Mutating a nanobody against a probable nicotinate-nucleotide adenylyltransferase

The target was a probable nicotinate-nucleotide adenylyltransferase from a Thermotogota bacterium: MYGIFGGSFNPPHNAHVVIGTLAVEVLHLEKLYVVPSYAPPHKTTTCLAPFEKRLLWVKKAFSKVKKVEVVDIESTLPTPSYALRTIEWFEKNVGKEICFLVGEDALSYLEKWYRYRELLGKVRSIAVYPRYCNKPFEEHARSVLKDLYSKIVWLDLPIIQLSATRIRERAKKGLPINGMVPESIEESVLTYYKGASVNGGP

The starting nanobody, numbered sequentially rather than by an antibody scheme, was: QVQLVESGGGLVRTGGSLRLSCAASGSFVNINLAKWYRQAPGLQREWIATIDDDGDTYYASSVEGRFTGSRENEETVYLYLNNLEPEDTAVYYCEVFISSARKFYWGQGTQVTVSS

Here is the predicted structure of the unmutated complex.
């Protein structure tokens, strides 16, 4: 069984690294593939860093994490970057034993994902890491997924109160981000978002 | 206590644009997840966008490519409405989750009216 961990990673941060590391252990994964989105199916904020920069940051952030491989396959897939297309690529090229890793906030809109029933049919499980106390989105997910809720596996992982939004906000103000992102990308992340604030663009 | 303020609605011609905002105020208040809905007269409330904690956005097919959700900080989310059509006429609502309060909050709604 292997995992897929998708996201914009704008920037990647230490919560991503901790969750990825612990998910490999708790789920007994043979490998976790970290997959930065190329062209998210939705427009993002004006502060979205270029794909090549996000890819480099993710590679550095996970470089010392065992059983983790950063993959840029979304740059080669049709746009928009729907999760189903990524899953289909992995099913064809890697194997059928897929564990798809998401934060619990995704449960609030999982039924809105492109062809979500087909997606749930292709994965072995949706592994959910907690973001908030008391699982505020569990009841919604049970109600809308019904029988498909059997695909949901809650991970007993720490709740880590970091967000890319807070990190970008701090960087724009010239505030420290030490300990929020991996040291290997800290200066690059700070410089990128600080420059975006001063020059009015990425 | 959390206060949630929506703004940015109004009257605009077909093809026009508006920016809606949803701002939370209070000490240590952070919007962890925001959703935008709309309700046209006589219709059910429709989900149109989600903005997550990292600023990633998700859209209903009815507005994809025309509407853009965004956030610059943890207290405010925006919805940019571009290329507006008369069928976009509705009251627009934000729903936010604030984990420090362990609650979901709804805005009062802001009217958007698109004239032909």
């Amino acid at each position: 069984m292997y995992g897929i961990f998708g996201g914009s990673f704008n920037p990647p941060h230490n919560a991503h690294v901790v969750i990825g590391t612990l998910a490999v252990e708790v789920l007994h994964l043979e490998k976790l593939y970290v997959v930065p989105s190329y062209a998210p199916p939705h427009k993002t904020t004006t502060c979205l860093a270029p794909f090549e920069k996000r890819l480099l940051w993710v590679k550095k952030a996970f470089s010392k994490v065992k059983k983790v491989e950063v993959v840029d396959i979304e740059s080669t897939l049709p746009t928009p970057s729907y999760a189903l297309r990524t899953i289909e690529w992995f099913e064809k090229n890697v194997g059928k034993e897929i564990c798809f890793l998401v934060g619990e906030d995704a449960l609030s809109y999982l039924e809105k994902w492109y062809r979500y029933r087909e997606l749930l049919g292709k994965v072995r499980s949706i592994a959910v890491y907690p973001r908030y106390c008391n699982k505020p989105f569990e009841e919604h997910a049970r109600s809308v997924l019904k029988d498909l809720y059997s695909k949901i596996v809650w991970l007993d992982l720490p709740i880590i109160q970091l967000s890319a939004t807070r990190i970008r906000e701090r960087a724009k103000k010239g505030l420290p981000i030490n300990g929020m992102v991996p040291e290997s990308i800290e200066e690059s992340v700070l410089t990128y978002y600080k420059g975006a604030s001063v020059n009015g663009g990425p | 206590q959390v206060q949630l303020v929506e703004s940015g609605g109004g009257l605009v011609r077909t093809g026009g644009s508006l920016r809606l905002s949803c701002a939370a105020s209070g000490s240590f208040v952070n919007i962890n997840l925001a959703k935008w809905y709309r309700q046209a007269p006589g219709l059910q409330r429709e989900w149109i966008a989600t903005i997550d904690d990292d600023g990633d956005t998700y859209y209903a097919s009815s507005v994809e490519g025309r509407f853009t959700g965004s956030r610059e900080n943890e207290e405010t989310v925006y919805l940019y409405l571009n290329n507006l059509e008369p069928e976009d006429t509705a009251v627009y609502y934000c729903e936010v989750f604030i984990s420090s309060a362990r609650k979901f909050y709804w805005g009062q709604g802001t009217q958007v009216t698109v004239s032909s």

The structures and binding changes described here were predicted by computation, and none was observed in an experiment.

1. K103R exchanged one positive side chain for another in the binder's CDR3, where the lysine had no lasting contact with the target. Taken on its own, K103R appeared to be binding-neutral in the prediction, and the starting design remained the running best. Arginine found no steady partner either, which probably explained the lack of change.

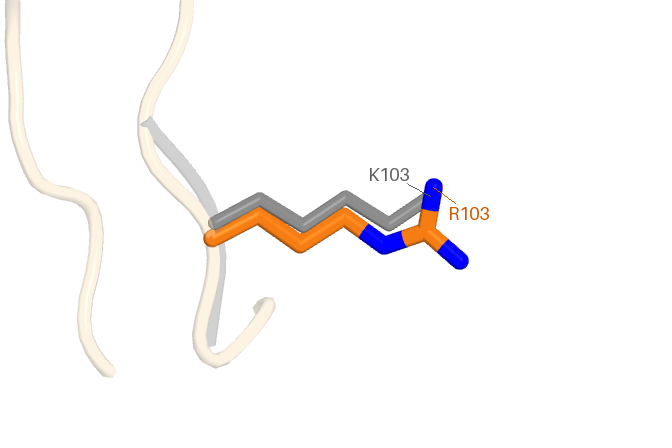
K103R, with the old side chain in gray and the new one in orange; target residues are blue in the close-ups, but none is near enough to be drawn here. In every panel, a dashed line is a polar contact in that particular model; the discussion ignores those that don't recur across predictions.

2. S99A+R102K altered the binder's CDR3, where S99 rested against target Y132 and R102 only grazed target N134. Engineered into the running best, the pair tightened predicted binding and was carried forward. A99 still lay against target Y132, while K102 had no stable contact. A methyl group may have suited the aromatic ring better than a hydroxyl did, but neither mutation could be credited separately.

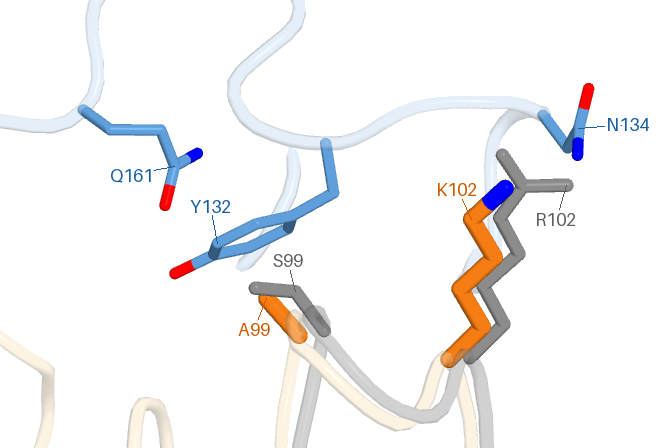
S99A+R102K, shown with target Y132, N134 and Q161.

3. F28G removed an aromatic side chain from the binder's CDR1 that had made no consistent contact with the target. The F28G variant showed much better predicted binding and became the running best. Glycine did not engage the target either, so the contacts did not explain the gain. One possibility was that its backbone freedom let the loop settle more comfortably.

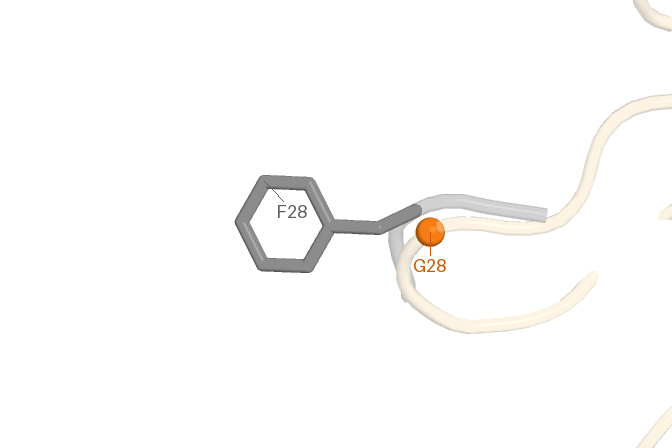
F28G, with no target residue close enough to be drawn.

4. F104I put a branched aliphatic residue in place of a CDR3 phenylalanine that leaned on target F137. By itself, F104I appeared to make little difference to computed binding, and it was not kept. Isoleucine had no steady contact with the target, suggesting that this aromatic pairing contributed little.

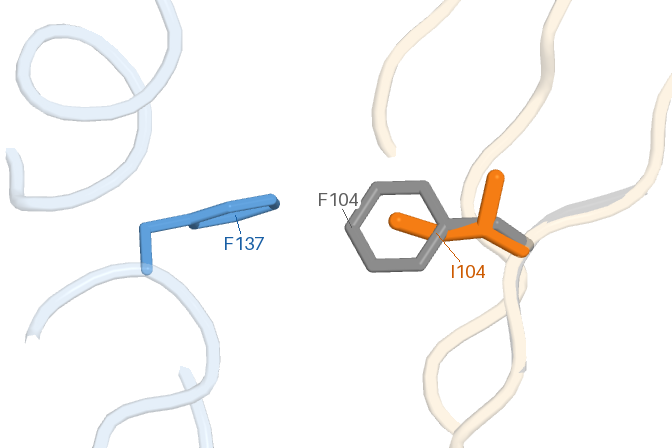
F104I beside target F137.

5. D54T changed a CDR2 aspartate that hydrogen-bonded to target H13, H16 and the backbone of A164. It also sat against target A164, and its own backbone bonded to target R168. Introduced into the running best, the mutation greatly loosened predicted binding and was dropped. The variant could not be placed reliably on the target. Threonine, neutral and branched near the backbone, probably could not reproduce the carboxylate's hydrogen bonds.

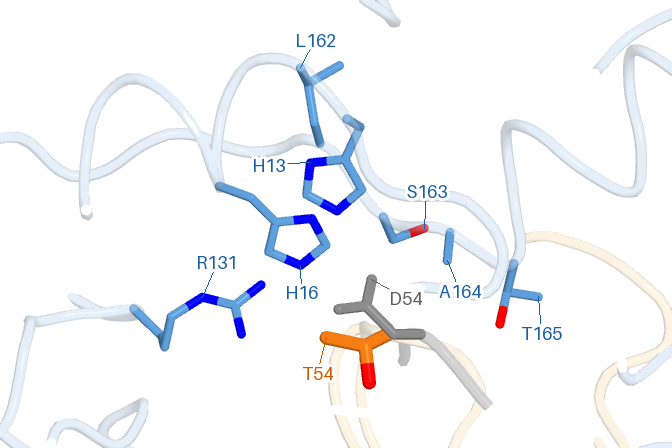
D54T among target H13, H16, R131 and L162 through T165.

6. D56S shortened another CDR2 aspartate, which nestled against target S8 and hydrogen-bonded to both its side chain and its backbone. The D56S variant showed far poorer modelled binding and was set aside. No dependable bound structure emerged. Serine can form hydrogen bonds, but it likely lacked the reach and charge to hold target S8 in the same way.

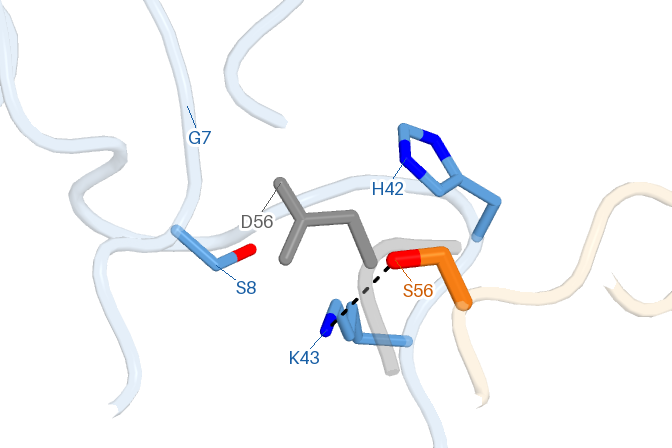
D56S with target G7, S8, H42 and K43.

7. D52K reversed the charge of a CDR2 aspartate lying close to the similarly negative target D105. Taken alone, D52K appeared to strongly disfavor binding in the model, so the running best kept D52. The lysine did form a salt bridge with target D105, and it packed against and hydrogen-bonded to target Y109. Binder Y58 and F104 also picked up target H42 and P136, respectively. However, binder D53 lost its packing on target S163, and binder D54 lost its hold on target A164. The local charge repair seemed to cost more in the neighboring loop residues than it returned.

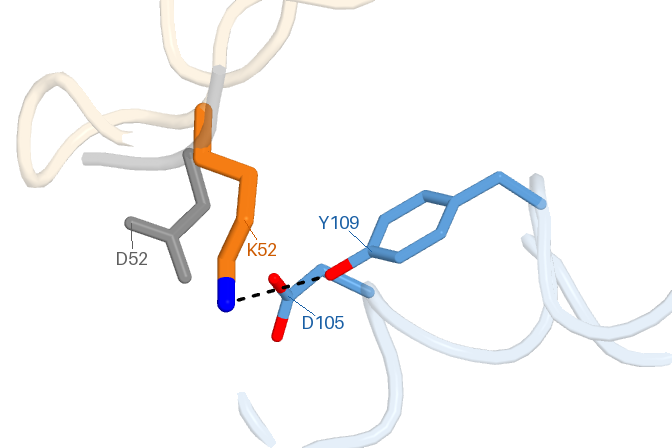
D52K with target D105 and Y109.

8. K35R+D54N combined changes in the binder's CDR1 and CDR2. K35 had hydrogen-bonded to the backbone of target S108, and D54 to target H13, H16, A164 and R168. Built into the running best, the pair sharply loosened computed binding and was discarded. The resulting complex was too uncertain to read contacts from. Losing the charge at binder position 54 was a plausible cause, given D54T, although the bulkier arginine could also have contributed.

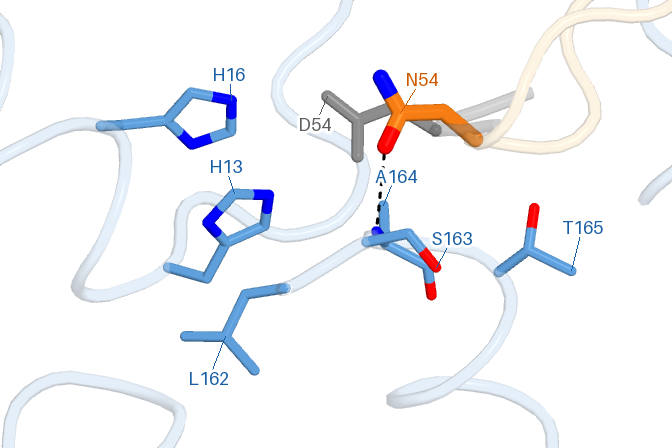
The D54N mutation of the pair, with target H13, H16 and L162 through T165.

9. L33N+D53E changed a CDR1 leucine that touched target D105 and F137, along with a CDR2 aspartate. The latter formed a salt bridge with target R131, lay against target S163 and bonded through its backbone to target T165. The double variant showed much poorer predicted binding and was not retained. N33 stayed on target F137 and gained a hydrogen bond to target S108, but left target D105. E53 kept the aspartate's partners and added a hydrogen bond to target Y132, while binder D54 gained a salt bridge with target R131. The added polar contacts may not have repaid the loss of leucine's hydrophobic packing, though this trial could not separate the mutations.

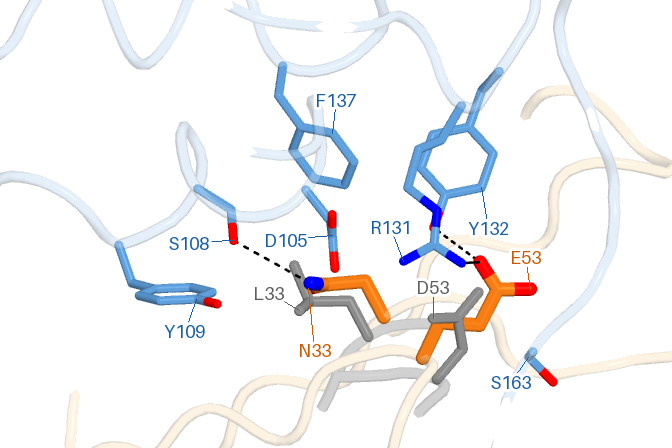
L33N+D53E with target D105, S108, Y109, R131, Y132, F137 and S163.

10. D54L put a nonpolar side chain of roughly similar shape where the binder's aspartate bonded to target H13, H16 and A164. Taken on its own, D54L appeared to heavily disfavor predicted binding, and the aspartate stayed. The model found no convincing arrangement for the complex. Leucine's side chain cannot accept hydrogen bonds, so it presumably left those polar target groups unsatisfied.

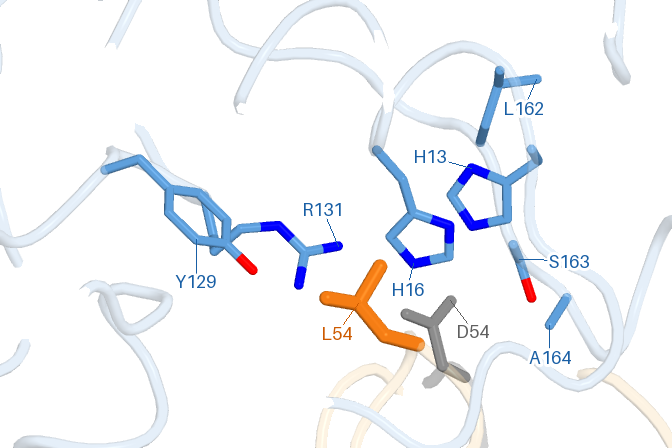
D54L with target H13, H16, Y129, R131 and L162 through A164.

11. Y58E replaced a CDR2 tyrosine that lay against target Y109. Engineered into the running best, the mutation tightened predicted binding and was carried forward. Glutamate packed against both Y109 and W113 of the target. No salt bridge appeared, so the benefit may have come from a slimmer, flexible side chain fitting along these rings while its charged tip stayed solvated.

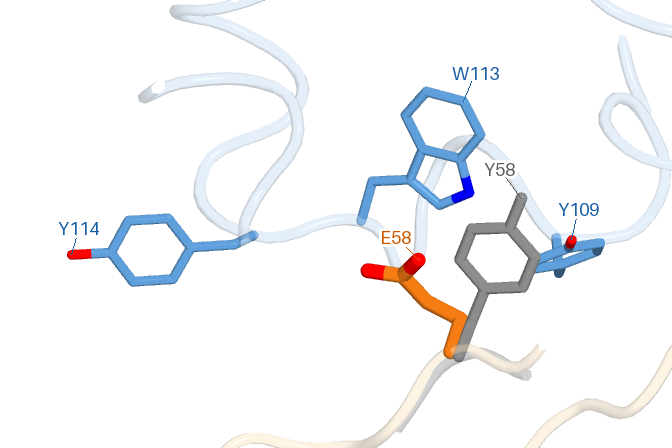
Y58E with target Y109, W113 and Y114.

12. D53E, now alone, lengthened the binder aspartate that engaged target R131, S163 and T165 and sat near the negative target D105. The D53E variant showed essentially unchanged computed binding and was not adopted. Glutamate kept the salt bridge to target R131 and the backbone bond to target T165. It traded packing on target S163 for packing on target R131 and Y132, and hydrogen-bonded to the latter. This tolerance pointed to L33N, or the combination, as the problem in trial 9, although the running best had since gained Y58E.

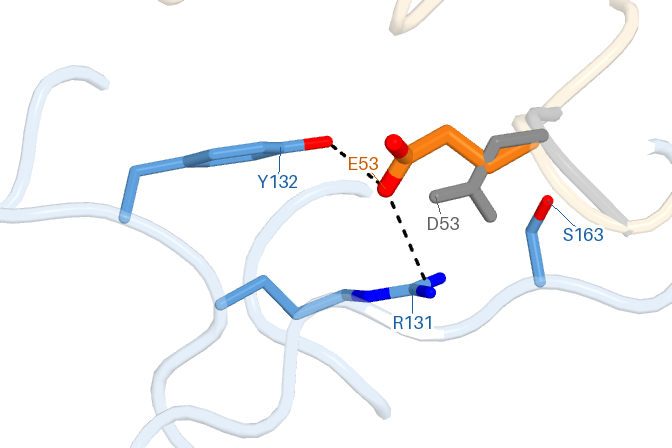
D53E with target R131, Y132 and S163.

13. E58Y+A99S restored two starting residues in the binder, where E58 touched target Y109 and W113 and A99 touched target Y132. Taken together, the reversions appeared to disfavor binding in the prediction, so E58 and A99 stayed. Tyrosine contacted target Y109, K112 and W113 and hydrogen-bonded to the backbone of target Y114. Serine remained on target Y132, and binder D53 no longer sat close to target D105. These seemingly helpful changes did not explain the decline, which nevertheless agreed with trials 2 and 11.

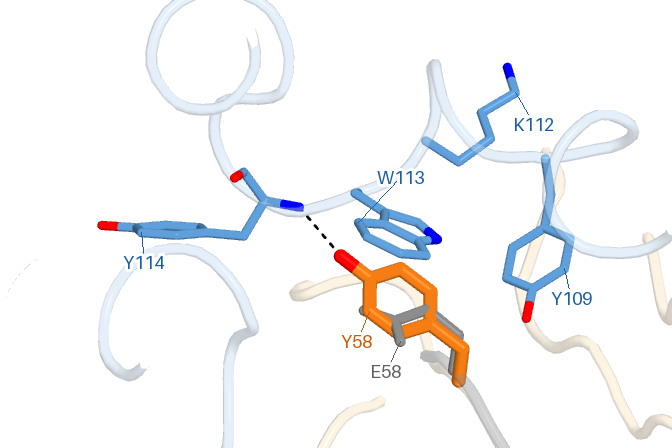
The E58Y mutation of the pair, with target Y109, K112, W113 and Y114.

14. D54Y introduced a large aromatic ring where the binder's aspartate linked target H13, H16, A164 and R168. Placed in the running best, the mutation greatly loosened modelled binding and was dropped. Tyrosine pressed against target H13, A15, H16, I19, Y129 and R131, but the aspartate's hydrogen bonds were gone and the nanobody shifted. Binder W47 gained packing on target Y109, while binder K35 lost packing on target S108. The backbone of binder D53 switched from target T165 to A164, and that of binder G55 bonded to target S8. Broad packing was apparently a poor substitute for the carboxylate's polar network.

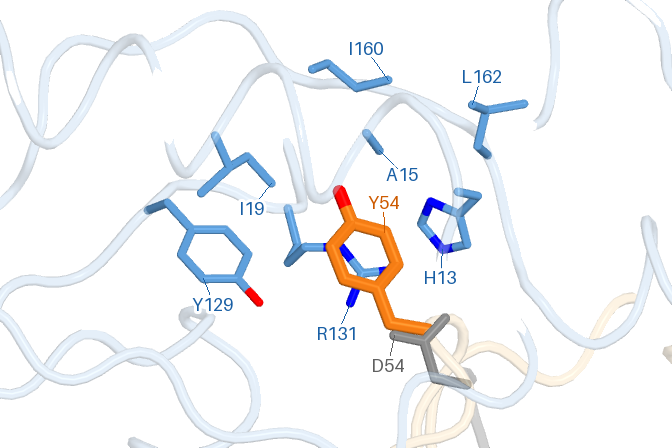
D54Y with target H13, A15, I19, Y129, R131, I160 and L162.

15. D53N neutralized the binder aspartate that paired with target R131, contacted target S163 and T165, and lay near target D105. The D53N variant showed about the same predicted binding, leaving the running best in place. Asparagine kept the packing on target S163 and the backbone bond to target T165. Both the salt bridge and the like-charge encounter disappeared, and their effects may have roughly cancelled.

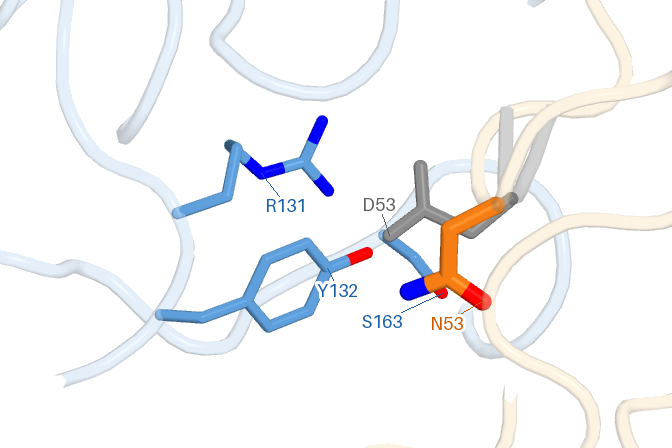
D53N with target R131, Y132 and S163.

16. D54L was tried again, now in a binder carrying Y58E, with the aspartate still bonded to target H13, H16, A164 and R168. On its own, D54L again appeared to strongly disfavor computed binding and was discarded. Once more, no trustworthy bound structure resulted. The gain at binder position 58 seemingly could not make up for removing the carboxylate.

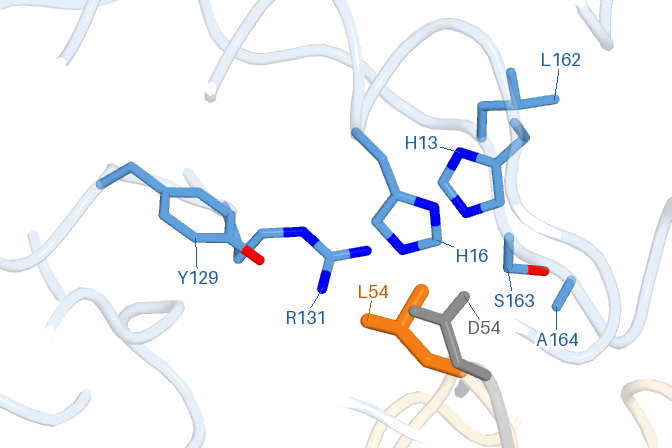
The D54L variant laid onto the earlier design's pose, with target H13, H16, Y129, R131 and L162 through A164.

17. D56S was also repeated with Y58E present. Here the binder's aspartate lay against target G7 and S8 and bonded to the side chain and backbone of the latter. Engineered into the running best, the mutation loosened predicted binding by a wide margin and was not kept. Serine only brushed target G7 and S8. Binder D53 also lost its packing on target S163, and binder D54 its backbone bond to target R168, suggesting that D56 helped seat the surrounding CDR2 loop.

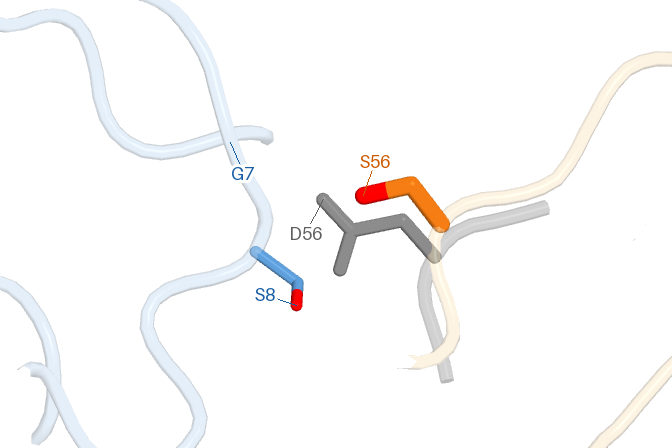
D56S with target G7 and S8.

18. G55Q added a side chain to a CDR2 glycine that made only glancing contact with target T165 and R168. The G55Q variant showed roughly unchanged modelled binding, and glycine was retained. Glutamine hydrogen-bonded to target R168 and, through its backbone, to target S8, while binder Y80 bonded to the backbone of target T45. Meanwhile, binder D54 lost its backbone bond to target R168 and binder D56 its packing on target S8, so the gains and losses probably balanced.

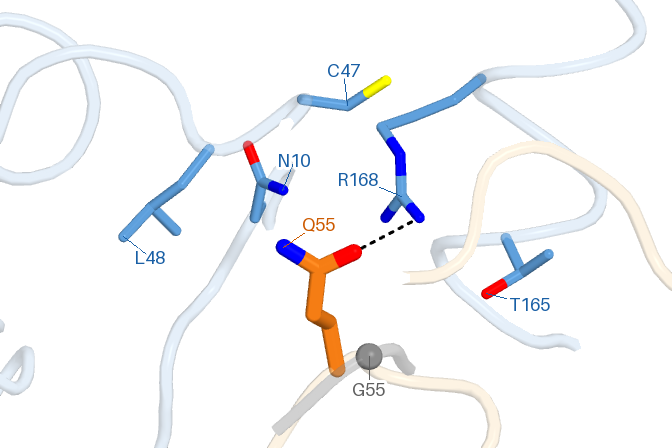
G55Q with target N10, C47, L48, T165 and R168.

The best design overall came from trial 11 and carried F28G+Y58E+S99A+R102K. It had a confidently modelled interface and was predicted to bind far better than the starting nanobody: QVQLVESGGGLVRTGGSLRLSCAASGSGVNINLAKWYRQAPGLQREWIATIDDDGDTEYASSVEGRFTGSRENEETVYLYLNNLEPEDTAVYYCEVFIASAKKFYWGQGTQVTVSS

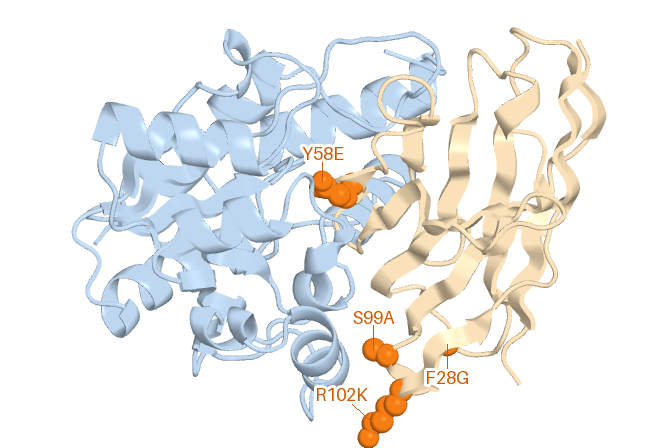
The whole final complex, with the target in pale blue, the binder in pale orange and the side chains that differ from the start as orange spheres.

Above all, the predictions favored aspartates at binder positions 54 and 56, the first facing target H13, H16 and A164, and the second holding target S8. Threonine, leucine and tyrosine at 54 were all strongly disfavored, as were asparagine there alongside K35R and serine at 56. Binder position 53 was more forgiving, accepting aspartate, glutamate or asparagine, each with a backbone bond to target T165. Position 55 tolerated glutamine as well as glycine.

Around that polar core, the predictions favored glutamate over tyrosine at binder position 58, against target Y109 and W113, and glycine over phenylalanine at 28, which had no steady target contact. Binder L33, F97 and A99 covered the target's aromatic patch at Y132 and F137. F97 was never varied, however, and the support for nonpolar residues at 33 and 99 came only from paired mutations. The ring at binder position 104 appeared dispensable.

The changes to avoid, by these predictions, were those that stripped the side-chain hydrogen bonds of binder D54 or D56, even when they offered a new salt bridge, as D52K did, or broader packing, as D54Y did.